# Mutating a nanobody against a ComEA family DNA-binding protein

The starting nanobody covers a short, valine-rich strand of its target, along with a nearby loop arginine and a helix glutamate. The target is a ComEA family DNA-binding protein from Candidatus Cyanaurora vandensis, or possibly one domain of it. Every structure and outcome described here is computed rather than measured.

Target sequence: QHKKHVTIHHKHRRPALGDAPTVRSAPLKPDAPKTVKSSTVVVDLNRATATELQQVKGIGKATADKIMAGRPYTAPTELVTKKVMSQKQFDKYKAQFTVTQ

Starting nanobody: QVQLQQSGGGLVQAGGSLRLSCAASGRTSSDYSMGWFRQAPGKEREFVGGIRWSSGMLTYADSVRGRFTISRDDAKATVYLQMNSLKPEDTAVYYCATYTPLGGIVDEDKVDIWGQGTQVTVSS

Folding the sequences together gives this model.
């Protein structure tokens, strides 16, 4: 097949036939099974999935499981009173937790 | 199929507040997110914030975090954007949207349905 012609030139921005069917971007979302950490999310302690809980730094799978086992929560501070995490850890991430009914 | 009806918007002085609403009708039972994008003159449309309906997880763009709050009324299938401490840079057309990416900042090409937009103008 192939080609031999070119790719080497330029990098690339263009591959093929028409070059282009380069995806226009859309569809390649390999879903990451492992947890992507994010400071821009706020998770609901009573409703979030284990994967969503793990988006908060400091929460791995074991802590996420403890959070789920301790439901329901009436306030985020119950993470500390139920011994799911230390006060120091809670203070670091508390802006990313919420509790709704 | 889903239809979105936006309300709210208008002119407000810097430092003020405004609340936008977006009601969804015709939704299926599949999980989805609803959120807000905005487009200022001469700029690309950008994500503002959103909520995953099933889990309540909220995501906000850094530029509005701490000033804007998303909430919802499940009975009305409505999401609200409460905008506080408004700045002239918040001036834009705001669009409600539904989409299936279920976390993180969302690019506009992932949106399934757009609302028609409402202008928000923040005067200095």
């Amino acid at each position: 097949q192939h080609k031999k012609h070119v790719t080497i030139h330029h990098k690339h921005r263009r591959p093929a036939l028409g070059d282009a069917p380069t995806v226009r971007s859309a569809p390649l979302k390999p879903d990451a099974p492992k947890t992507v950490k994010s400071s821009t999310v706020v998770v609901d302690l009573n409703r979030a999935t284990a994967t969503e809980l793990q988006q908060v730094k400091g929460i791995g799978k074991a802590t996420a499981d403890k959070i789920m086992a301790g439901r329901p929560y009436t306030a985020p501070t119950e993470l500390v009173t139920k011994k799911v995490m230390s006060q120091k850890q809670f203070d670091k991430y508390k802006a990313q937790f919420t509790v709704t009914q | 199929q889903v239809q979105l009806q936006q309300s709210g918007g208008g002119l407000v002085q810097a430092g003020g507040s405004l609340r936008l609403s977006c009601a969804a009708s015709g939704r299926t039972s599949s999980d989805y997110s609803m959120g807000w994008f905005r487009q200022a003159p001469g700029k690309e449309r950008e994500f503002v914030g959103g909520i995953r309906w099933s889990s309540g997880m909220l995501t906000y763009a850094d530029s509005v975090r701490g000033r804007f709050t998303i909430s919802r009324d499940d009975a009305k299938a409505t999401v609200y954007l409460q905008m506080n401490s408004l700045k002239p840079e918040d001036t834009a057309v705001y669009y409600c949207a539904t989409y299936t990416p279920l976390g993180g900042i969302v690019d506009e090409d992932k949106v399934d349905i757009w609302g028609q937009g409402t202008q928000v103008t923040v005067s200095s």

Numbering runs sequentially along each chain and follows no antibody scheme. The binder's CDR2 loop supplies most of the initial contacts. Its Leu58 and the framework's Tyr60 form backbone hydrogen bonds with target Val42 and Thr40, while binder Arg52 and Ser55 engage target Glu52. All mutations are in the binder.

1. Met57 to Leu changes a CDR2 residue that rests against target Val41, Val43 and Glu52. The mutation is predicted to be advantageous, and the variant becomes the current lead. The pose shifts, with leucine still against Val43 and Glu52; these contacts alone do not explain the gain.

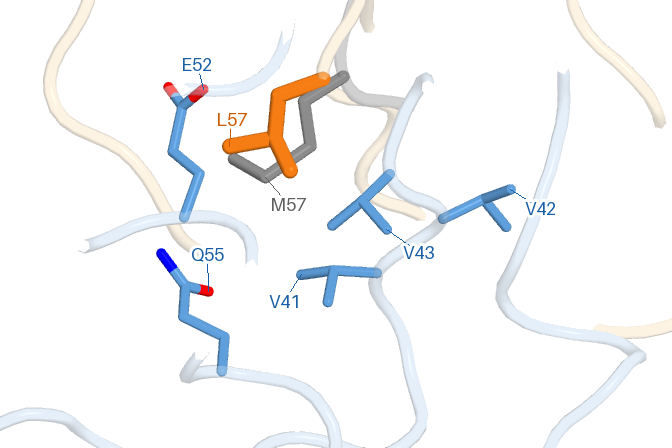
Met57 to Leu, with the old side chain gray, the new one orange, and target residues including Val41, Val43 and Glu52 blue. These views use one predicted model apiece and draw its polar contacts as dashes; the discussion ignores those that don't recur across predictions.

2. Ser55 to Gly and Leu58 to Arg alter a hydrogen-bond partner of target Glu52 and the residue paired with target Val42. The variant is predicted to bind much more weakly. No reliable pose emerges; losing the hydroxyl, placing a charge against valine, or both could be responsible.

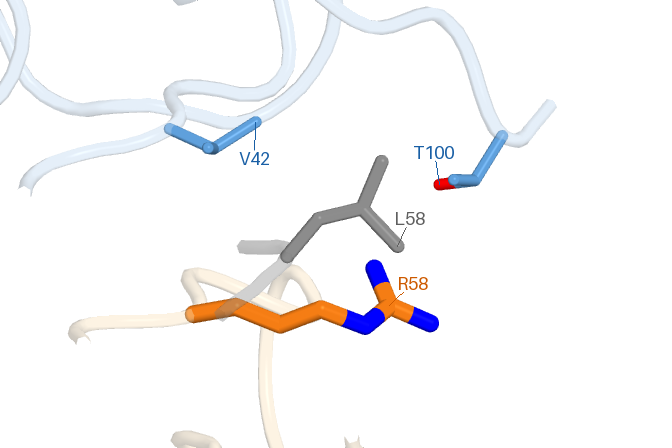
Leu58 to Arg, with target Val42 and Thr100.

3. Ser54 to His, Leu57 to Val and Leu58 to Thr come together. The serine grazes target Arg47, and the leucines cover target Val42, Val43 and Glu52. The set is predicted to be severely damaging. The complex cannot be modelled confidently, perhaps because shorter, β-branched side chains cover the valines poorly.

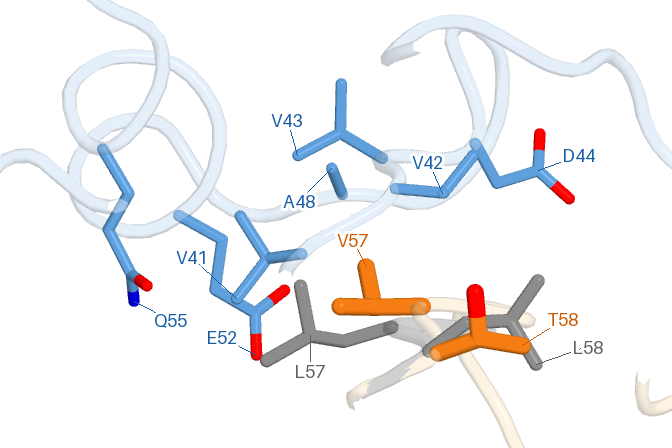
Leu57 to Val and Leu58 to Thr, with target Val42, Val43 and Glu52.

4. Ser55 to Ala, Gly56 to Met and Leu57 to Ile change consecutive residues. On the target, the serine bonds to Glu52, the glycine brushes Val42 and Asp44, and the leucine meets Val43 and Glu52. Much weaker binding is predicted, with no dependable pose. A lost hydrogen bond or crowding may contribute.

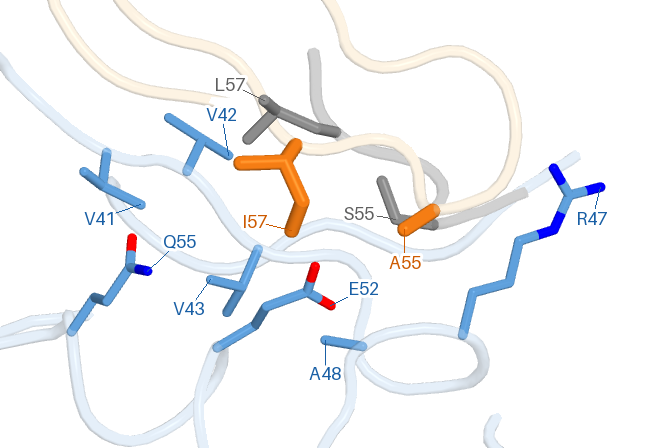
Leu57 to Ile and Ser55 to Ala, with target Val43, Arg47 and Glu52.

5. Ser54 to Asp, Ser55 to Arg and Leu57 to Ser replace residues facing target Arg47, Glu52 and Val43, respectively. They are predicted to be strongly damaging together, and the binder's placement becomes uncertain. Although the new charges look complementary to the target's, they may not compensate for lost hydrophobic packing.

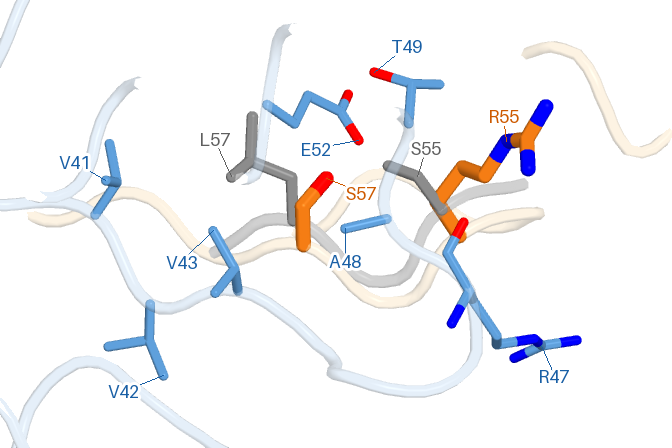
Leu57 to Ser and Ser55 to Arg, with target Val43, Arg47 and Glu52.

6. Arg52 to Lys alters the salt bridge to target Glu52, while Gly56 to Tyr and Leu57 to Ile change residues beside target Asp44 and Val43. This variant is predicted to bind far more weakly and has no trustworthy pose. Lysine's shorter reach, tyrosine's bulk and isoleucine's branching are all possible causes.

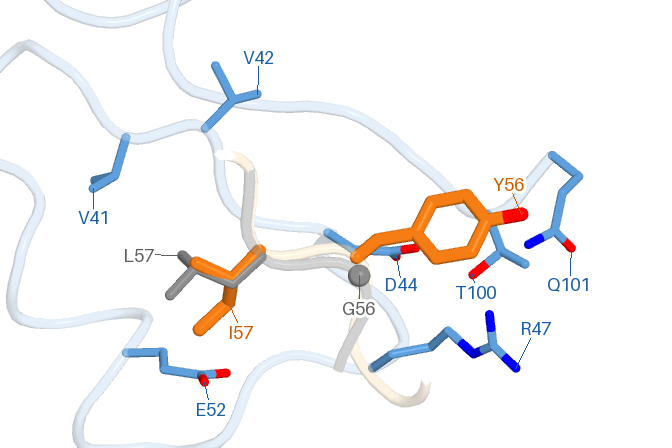
Leu57 to Ile and Gly56 to Tyr, with target Val42, Asp44, Arg47 and Glu52.

7. Arg52 to Leu and Ser55 to Glu replace both polar partners of target Glu52. The pair is predicted to be highly damaging, leaving the complex unresolved. Removing a positive charge while adding a negative one probably makes this region inhospitable to the target's glutamate.

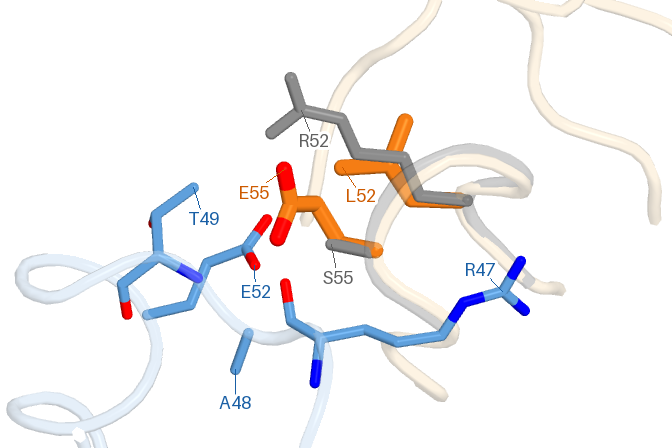
Ser55 to Glu and Arg52 to Leu, with target Arg47 and Glu52.

8. Leu57 to Lys changes only the side chain lying against target Val43 and Glu52. Predicted binding weakens sharply, and no credible pose remains. Lysine could in principle pair with the glutamate, but the cost of burying a charge beside valine likely dominates.

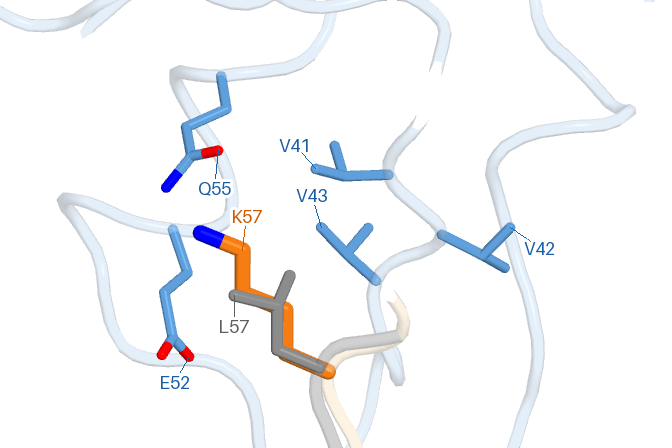
Leu57 to Lys, with target Val41, Val43 and Glu52.

9. Pro101 to Leu, Glu108 to Gly and Asp109 to Leu alter CDR3 residues that have no consistent target contact. The variant is predicted to bind more tightly and becomes the current lead. In a shifted pose, Leu109 pairs its backbone with target Lys34 and packs against Lys34 and Val36. Gly108 skims that same target loop, while Leu101 still has no steady partner. Binder Phe47 and Asp62 also gain contacts with target Val36 and Ser38, respectively. The broader interface plausibly explains the gain, though no single mutation can be credited.

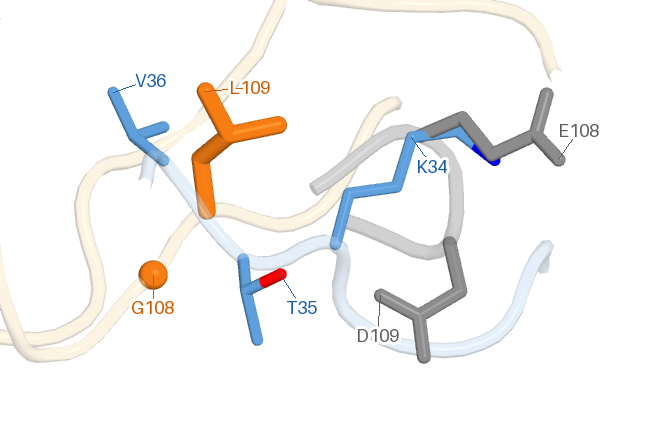
Asp109 to Leu and Glu108 to Gly, with target Lys34, Thr35 and Val36.

10. Arg52 to Phe, Leu102 to Gly and Leu109 to Phe affect the salt bridge to target Glu52 and packing against target Pro33, Lys34 and Val36. The combination is predicted to be very damaging. Without a reliable pose the cause is unclear, but phenylalanine cannot form the bridge and glycine has no side chain to cover the proline.

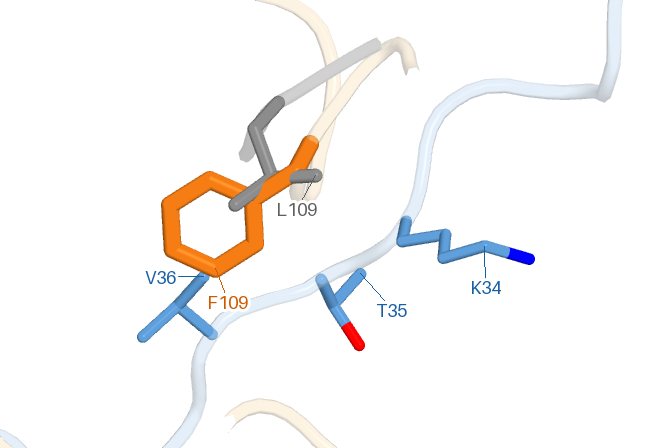
Leu109 to Phe, with target Lys34, Thr35 and Val36.

11. Leu57 to Met, Leu109 to Asp and Lys110 to Glu span CDR2 and CDR3. Leu57 contacts target Val41, Val43 and Glu52, Leu109 holds target Lys34 and Val36, and Lys110 grazes target Asp31 and Pro33. Far weaker binding is predicted. As the pose moves, Met57 keeps Val43 and Glu52, Asp109 disengages, and Glu110 only brushes target Lys29. Binder Phe47 and Asp62 lose contacts, although binder Asp74 gains a salt bridge to target Arg47. The new carboxylates may loosen CDR3's hold on the target loop.

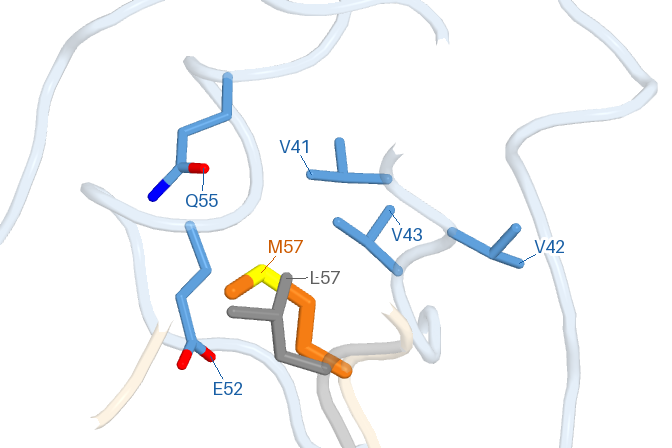
Leu57 to Met, with target Val41, Val43 and Glu52.

12. Arg52 to Leu, now alone, replaces the salt-bridge partner of target Glu52. It is predicted to be severely damaging, and the binder cannot be placed with confidence. This suggests that the arginine is an anchor, whose loss could also account for rounds 7 and 10.

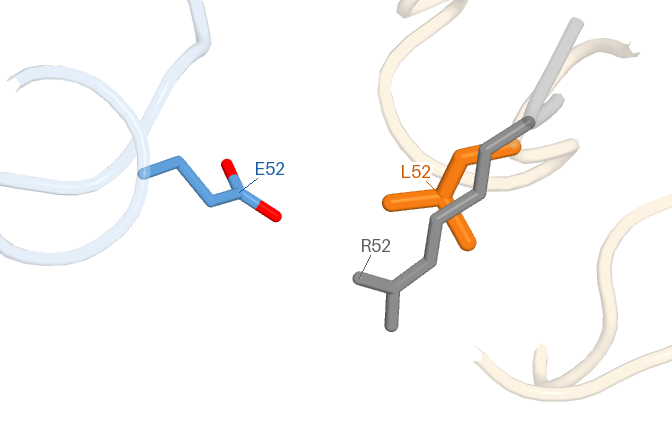
Arg52 to Leu, with target Glu52.

13. Gly56 to Ser and Thr59 to Ile change residues in light contact with the target, the first at Val42, Asp44 and Arg47, the second from Ser39 to Val41. The pair is predicted to be advantageous and joins the current lead. The pose adjusts, and Ser56 rests against Asp44 and hydrogen-bonds to Arg47, while Ile59 makes only glancing contacts. The new bond is a plausible reason, but neither mutation is tested alone.

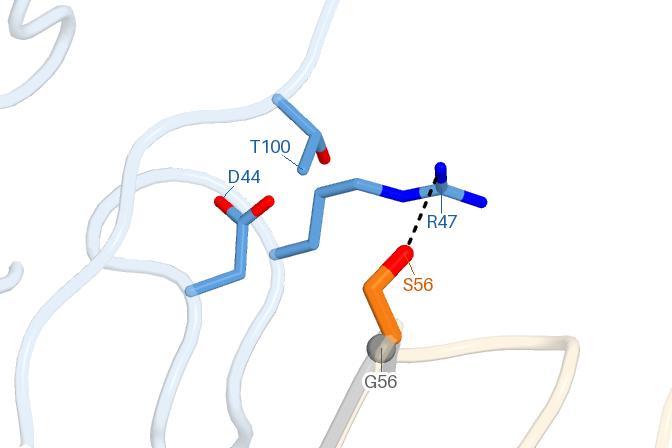
Gly56 to Ser, with target Asp44, Arg47 and Thr100.

14. Leu57 to Arg and Gly108 to Trp replace the leucine against target Val41, Val43 and Glu52 and the glycine skimming target Lys34 to Val36. The variant is predicted to bind much more weakly, with no convincing pose. Charge at position 57 echoes round 8, although tryptophan may also crowd the target loop.

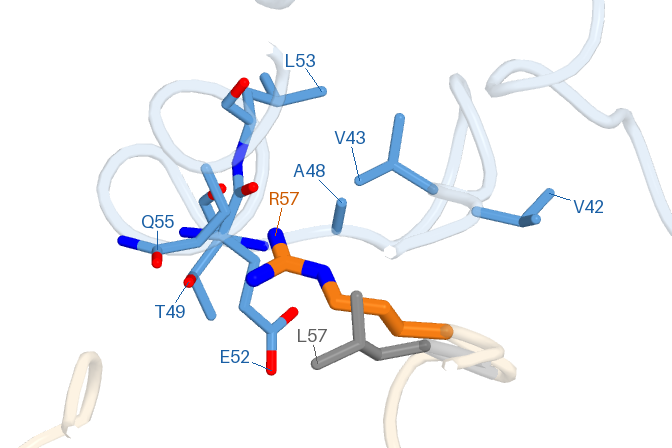
Leu57 to Arg, with target Val43, Glu52 and Gln55.

15. Val111 to Asp changes a CDR3 residue nestled against target Pro30 and Lys34. The mutation is predicted to be strongly damaging. Aspartate finds no stable contact and the pose shifts: binder Leu57 and Ile105 leave target Val41, and Ile105 moves to target Thr35. Despite the nearby lysine, this spot appears to favor nonpolar packing.

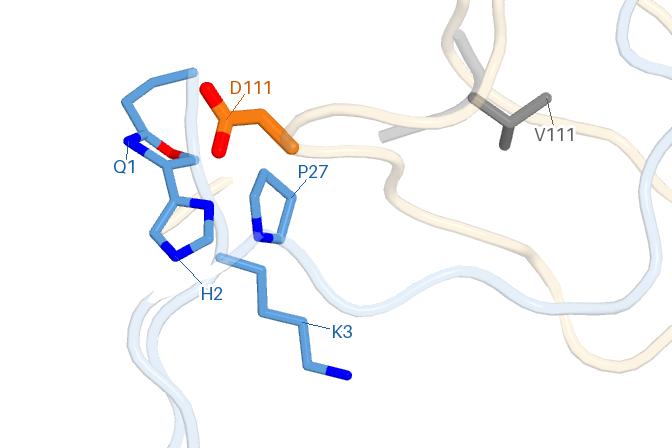
Val111 to Asp, with target Gln1, His2, Lys3 and Pro27.

16. Leu57 to Met, on its own, restores the original residue against target Val41, Val43 and Glu52. It is predicted to be tolerated, with essentially no change, so the current lead keeps leucine. Methionine reaches the same residues despite a shift in pose. Leucine's early advantage therefore seems to depend on context, and the loss in round 11 more likely stems from its CDR3 mutations.

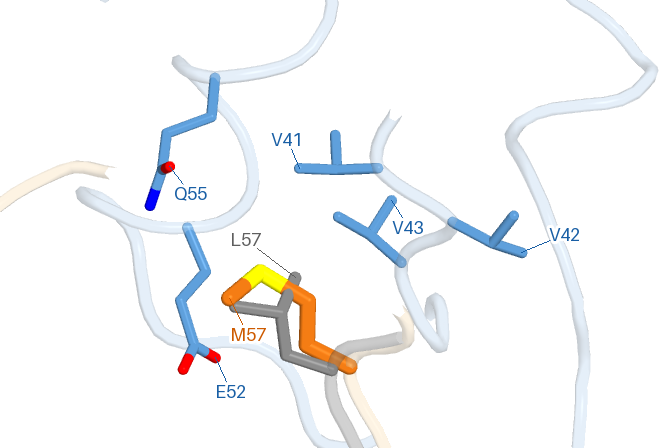
Leu57 to Met, with target Val41, Val43 and Glu52.

The best design comes from round 13 and is predicted to bind far more tightly than the start. It carries Gly56 to Ser, Met57 to Leu, Thr59 to Ile, Pro101 to Leu, Glu108 to Gly and Asp109 to Leu.

Final nanobody: QVQLQQSGGGLVQAGGSLRLSCAASGRTSSDYSMGWFRQAPGKEREFVGGIRWSSSLLIYADSVRGRFTISRDDAKATVYLQMNSLKPEDTAVYYCATYTLLGGIVDGLKVDIWGQGTQVTVSS

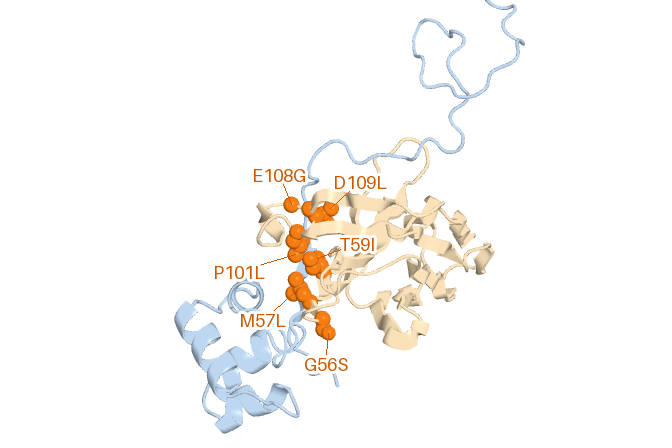
The final complex, with the target pale blue, the binder pale orange, and side chains that differ from the start as orange spheres.

Against this target, the predictions favor a binder that pairs with the exposed strand through Leu58 and Tyr60 and places leucine or methionine at position 57, against target Val41 and Val43. Beside that hydrophobic patch, they favor binder Arg52 for the salt bridge to target Glu52, and probably small hydrogen-bonding residues at positions 55 and 56 for target Glu52 and Arg47.

They also favor nonpolar CDR3 side chains, such as Leu109 and Val111, along the target loop from Pro30 to Val36, supported by binder Phe47, Leu102 and Ile105. The changes they discourage are replacing Arg52, putting a positive charge at position 57, and placing aspartate at 111 or, probably, 109. An opposite charge nearby on the target is not enough reason to give up a hydrophobic contact.